# Nanobody swaps against a YdeI/OmpD-associated family protein

The target is a bacterial YdeI/OmpD-associated family protein.

Target sequence: MSADPSGLRRPRHPIPDFVMTALNERGLMKAYKARPAYQQNDYIGWINQAKRQETREKRLRQMLDELEAGGVYMNMKHPASERA

Starting nanobody, numbered sequentially along the chain: DVQLVESGGGLVQAGGSLGLSCAASGTKFLIVEMGWYRQAPGKQREMVATSYLSGRTEYADSAKGRFTISRDNAKNTVYLQMNSLKPEDTAVYYCNYRVADESDETYDYWGQGTQVTVSS

All structures and binding effects here, however plausible, are computed predictions rather than measurements.

## CDR2 and its CDR3 partners

Problem: The starting nanobody is the first incumbent, the design to beat. What does L53K in its CDR2 do?

Solution: Predicted affinity falls, so the swap is dropped. L53 rests against target Y73 and M76, whereas the lysine variant has no reliable pose. A charged tip probably suits these aromatic and sulfur-bearing neighbors less well than leucine does.

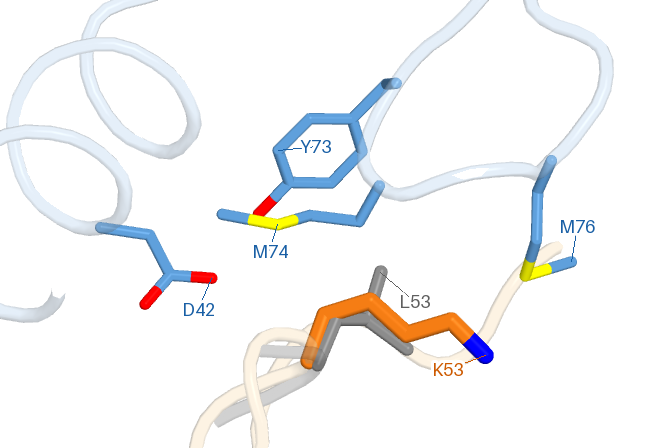
L53K beside target D42, Y73, M74 and M76, with the old side chain gray, the new one orange and target residues blue. Dashes in these pictures mark polar contacts in a single prediction; only those that persist from model to model count as bonds in the text.

Problem: How does the nanobody fare with R56N in CDR2 and E102W in CDR3?

Solution: It is a poorer predicted binder, and neither swap is kept. R56 forms a salt bridge with target D42, hydrogen-bonds to H13 and lies along G45 and Q49, while binder E102 only grazes target A80. The variant cannot be placed with confidence, and either the lost arginine or the bulky tryptophan could be responsible.

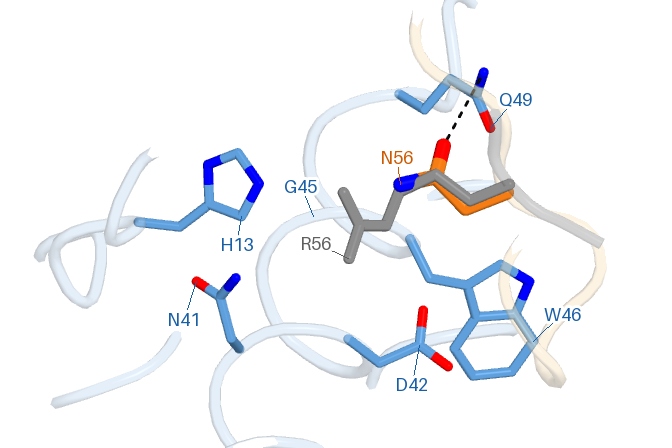
R56N near target H13, D42, G45, W46 and Q49.

Problem: What follows from pairing Y52L in CDR2 with D108N in CDR3?

Solution: Predicted affinity falls sharply, and the incumbent stands. Y52 leans on target D42, and binder D108 sits at the edge of target R10. Removing both an aromatic ring and a negative charge near an arginine leaves no dependable pose, though the two effects cannot be separated.

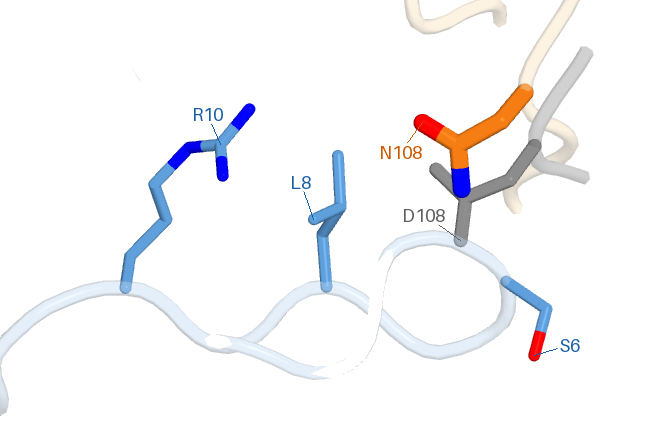
D108N near target S6, L8 and R10.

Problem: What is the effect of S54H in CDR2?

Solution: The swap is predicted to be very harmful and is discarded. S54 hydrogen-bonds to target D42 through both backbone and side chain, and nestles against W46 and M74. With histidine, no convincing pose emerges. The site probably needs a small hydroxyl group and has little room for a ring.

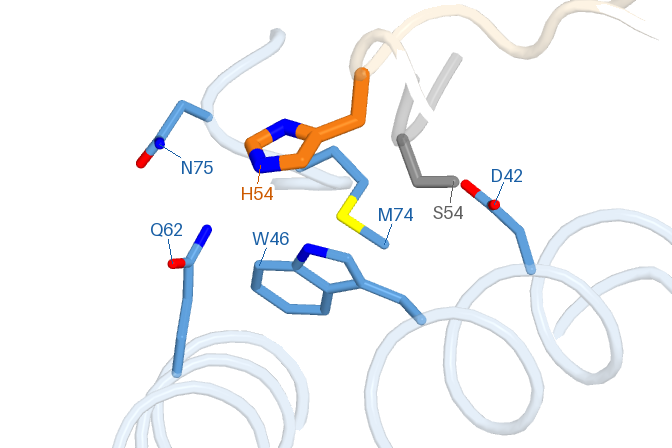
S54H among target D42, W46, M74 and N75.

Problem: What happens when CDR2 takes L53Q and S54I together?

Solution: The variant is a much poorer predicted binder and is set aside. Glutamine puts a polar group where leucine meets target Y73 and M76, and isoleucine lacks the hydroxyl that serine offers target D42. The pose is again uncertain. This fits a need for serine at binder position 54, but either swap may contribute.

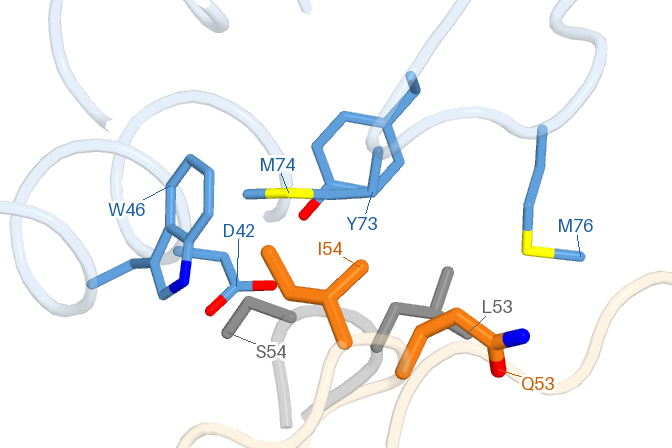
L53Q and S54I, laid onto the earlier design's pose, beside target D42, W46, Y73, M74 and M76.

Problem: How does R56N fare alongside R98L in CDR3?

Solution: Predicted affinity rises, and this variant becomes the incumbent. Binder R98 sits close to target R10, positive against positive, whereas L98 lies against that arginine without repelling it. N56 gives up the salt bridge and the bond to target H13, but hydrogen-bonds to the backbone and side chain of D42 and touches G45, W46 and Q49. The pose shifts: the backbone of binder L53 gains a bond to target D42, and binder E33 loses its close packing with target R10.

Relief of the charge clash is a plausible cause, although neither swap is tested alone. Since R56N also appears in a losing pair, its partner evidently matters.

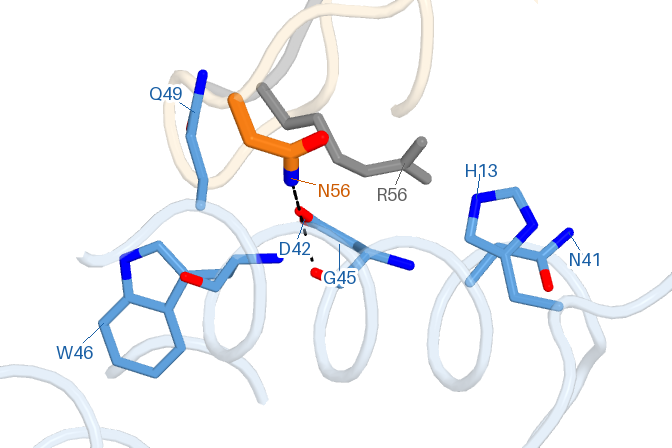
R56N beside target H13, N41, D42, G45, W46 and Q49.

## The surface around target Y38, D42 and M76

Problem: The incumbent carries N56 and L98. What do L53N in CDR2 and D104W in CDR3 do to it?

Solution: The pair is predicted to be harmless but no real help, so it is not adopted. N53 only brushes the target, losing leucine's contact with Y73 and M76 and the backbone bond to D42. W104 trades aspartate's hydrogen bonds to target Y38 and H78 for broad contact with Y38, Y73, M76 and H78, plus a bond to the K77 backbone. The large ring may make up for what asparagine gives away.

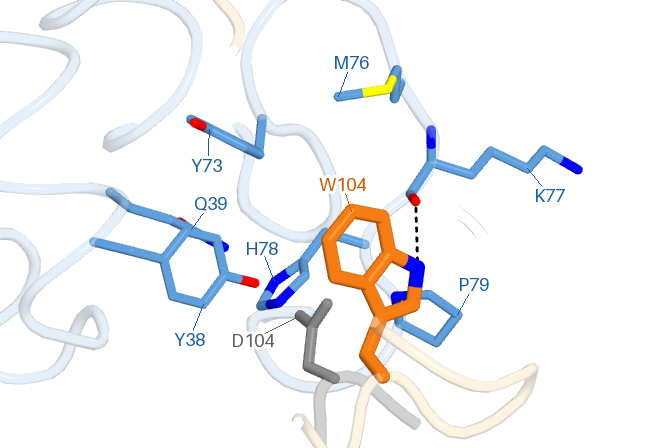
D104W near target Y38, Y73, M76, K77 and H78, with the old binder laid onto the new pose.

Problem: What does N56K do in CDR2?

Solution: Predicted affinity falls steeply, and N56 stays. Its compact amide bonds to both the backbone and side chain of target D42, while the lysine variant yields no trustworthy pose. Arginine is accommodated here in the starting design, so positive charge alone is an unlikely explanation. Lysine may lack the flat, multi-directional hydrogen-bonding group that the other two share.

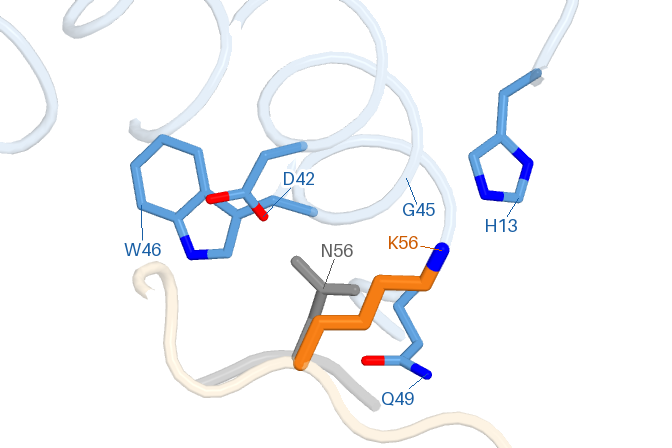
N56K near target H13, D42, G45, W46 and Q49.

Problem: What comes of combining G55L in CDR2 with A100P in CDR3?

Solution: The combination is predicted to be very harmful and is dropped. G55 just reaches target Q49, and binder A100 rests on target Y38. The variant has no well-defined pose. Replacing glycine can strain a turn and proline restricts the backbone, so either loop may be distorted.

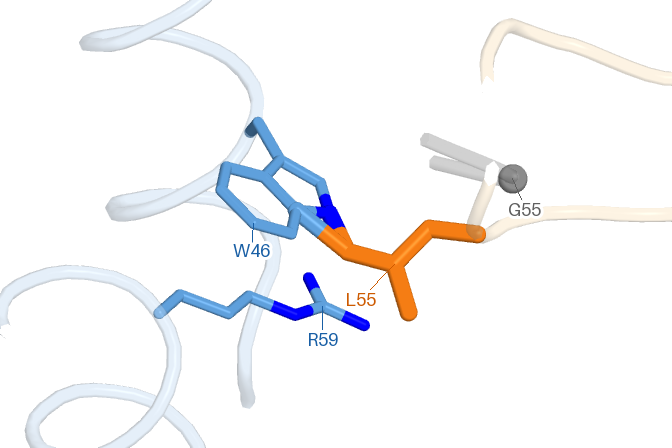
G55L near target W46 and R59.

Problem: How does V32E in CDR1 compare with the incumbent?

Solution: It is a far poorer predicted binder, so valine remains. Both side chains touch target Y38, but with glutamate the pose moves. Despite some new contacts, binder L30 leaves target M76, binder Y37 leaves target L8, and binder L53 loses its backbone bond to target D42. Pressing a carboxylate against an aromatic ring is probably costly.

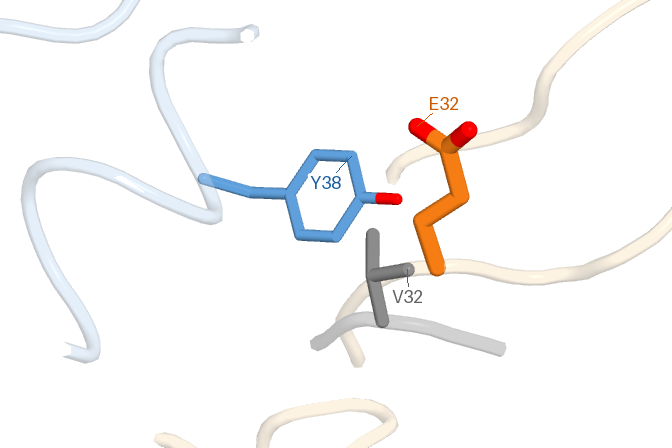
V32E beside target Y38.

Problem: What is the result of L53I in CDR2?

Solution: Predicted affinity rises, and I53 is carried forward. Isoleucine keeps the contact with target M76 but loses Y73 and the backbone bond to D42. Elsewhere, binder E33 meets target Y38, binder Y37 hydrogen-bonds to target R10, and binder N56 settles against target D42. Binder L30 and S54 give up some contacts. The local changes alone do not explain the gain, but isoleucine's branching near the backbone may seat the loop better while keeping the position nonpolar.

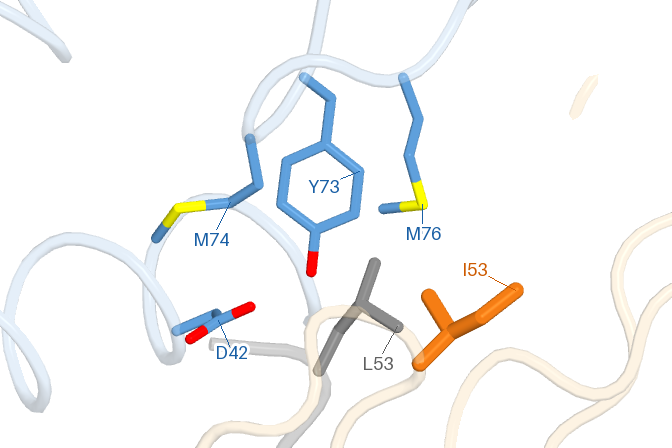
L53I beside target D42, Y73, M74 and M76.

## The CDR2 and CDR3 loops

Problem: The incumbent now has I53, N56 and L98. How do Y52K in CDR2 and Y109H in CDR3 affect it?

Solution: The variant is a much poorer predicted binder and is not kept. Y52 covers target N41 and D42, but K52 touches only D42 and forms no salt bridge. Binder Y109 lies against target S2 and A3, while H109 finds no lasting contact. The pose shifts, and binder N56 loses a hydrogen bond to target D42. Either tyrosine may matter for its broad surface, and both variants that replace Y52 do badly.

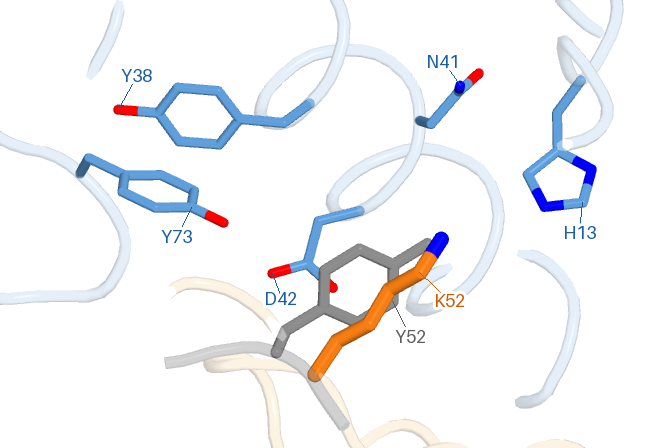
Y52K near target H13, Y38, N41, D42 and Y73.

Problem: What does E102S in CDR3 do?

Solution: It is predicted to be harmful, so E102 stays. Neither glutamate nor serine holds a steady contact with the target, yet the pose changes. Binder S54 regains contacts with target D42 and W46, while binder E33, Y37 and Y52 lose theirs with target Y38, R10 and N41, respectively. Direct contacts at position 102 cannot explain this; an effect on loop shape or overall charge is possible.

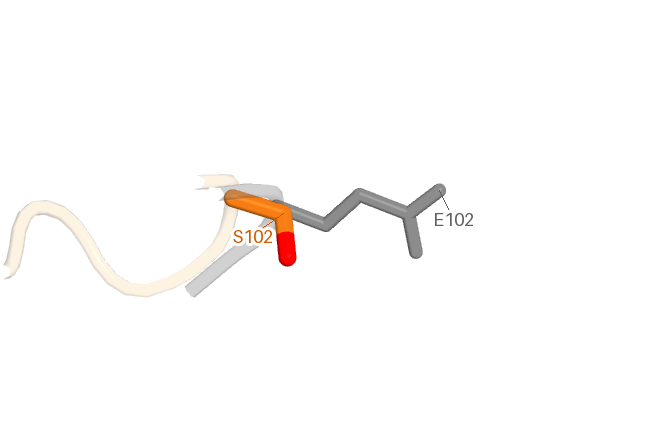
E102S, with no target residue close enough to be drawn.

Problem: How does I53H in CDR2 fare?

Solution: Predicted affinity falls a long way, and isoleucine is retained. Histidine touches more of the target than isoleucine does, reaching Y73 and M74 as well as M76 and bonding to D42 through its backbone. However, binder Y37 loses its bond to target R10, and binder N56 and E58 loosen against target D42 and H13. A partly buried polar ring may cost more than it earns. More contact does not guarantee a better prediction.

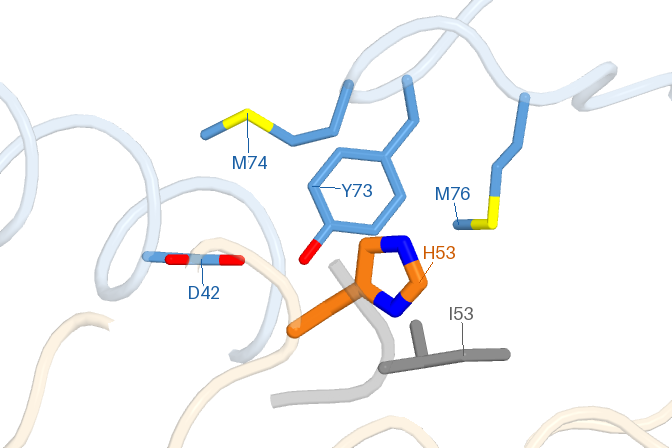
I53H beside target D42, Y73, M74 and M76.

Problem: What is the effect of T57H in CDR2 together with D104M in CDR3?

Solution: The pair is predicted to be harmful, leaving the incumbent in place. The backbone of T57 hydrogen-bonds to target Q49, which H57 merely skims. M104 still touches target H78 and A80 but loses aspartate's bonds to Y38 and H78. Unlike tryptophan at this position, it adds no new partners. Lost hydrogen bonds at either site could account for the result.

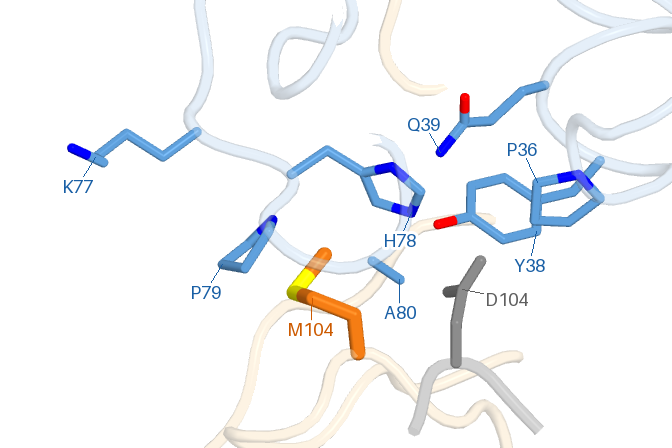
D104M near target P36, Y38, H78 and A80.

## Around target R10

Problem: What happens with E33V in CDR1 and N96D at the base of CDR3?

Solution: The variant is a better predicted binder and becomes the incumbent. V33 gives up glutamate's salt bridge with target R10 but still touches R10 and Y38. D96 turns asparagine's hydrogen bond with R10 into a salt bridge, so the negative charge in effect moves to another position. Binder I53 loses contact with target M76. The arginine may be better served from position 96, with a nonpolar neighbor at 33.

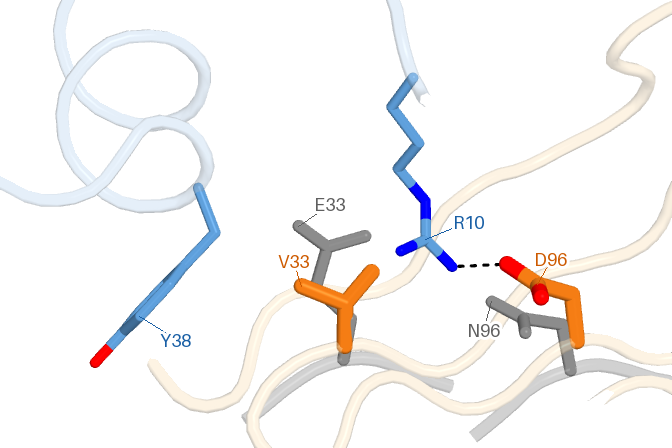
E33V and N96D beside target R10 and Y38.

Problem: With V33 in place, what does the reverse swap D96N do?

Solution: Predicted affinity falls, so D96 stays. The salt bridge with target R10 reverts to a hydrogen bond, and binder V33 loses contact with target R10 and Y38, although binder I53 returns to target Y73 and M76. This single swap shows that aspartate contributes when V33 is present, probably through its charge. It does not establish whether E33V helps by itself.

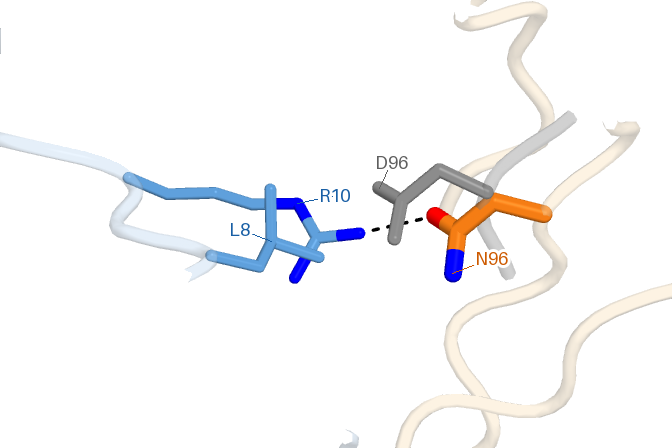
D96N near target L8 and R10.

## What this target wants from a binder

The best design carries E33V, L53I, R56N, N96D and R98L. It is a far better predicted binder than the starting nanobody, and its interface is modelled with confidence.

Final sequence: DVQLVESGGGLVQAGGSLGLSCAASGTKFLIVVMGWYRQAPGKQREMVATSYISGNTEYADSAKGRFTISRDNAKNTVYLQMNSLKPEDTAVYYCDYLVADESDETYDYWGQGTQVTVSS

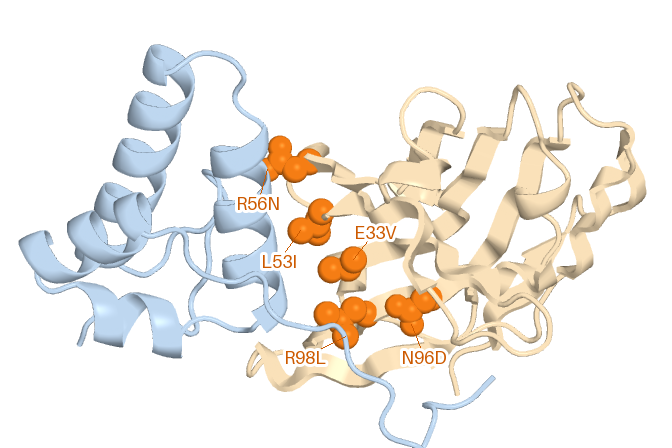
The final complex, with the target pale blue, the binder pale orange and the side chains that differ from the start as orange spheres.

Around target R10, the predictions favor well-placed negative charge without a competing positive one. Binder D96 and D108 both form salt bridges to it, with nonpolar V33 alongside and leucine replacing arginine at 98. Nearby, binder Y109 and W110 cover target A3 and L8.

At target Y38, they favor mostly nonpolar company from binder V32, V33, L98 and T106. Binder D104 adds hydrogen bonds to target Y38 and H78, though tryptophan is tolerated there in one pairing.

At target D42, they favor compact hydrogen bonders, binder S54 and N56, next to the aromatic Y52. Binder T57 and E58 extend this network to target Q49 and H13. Isoleucine is the best residue tried at binder position 53, even though it ends with no close target contact.

The predictions argue against glutamate at binder position 32, lysine or histidine at 53, larger side chains at 54 and lysine at 56. They also counsel caution in changing binder G55, A100 and E102, since a loop residue may matter even when it makes little contact with the target.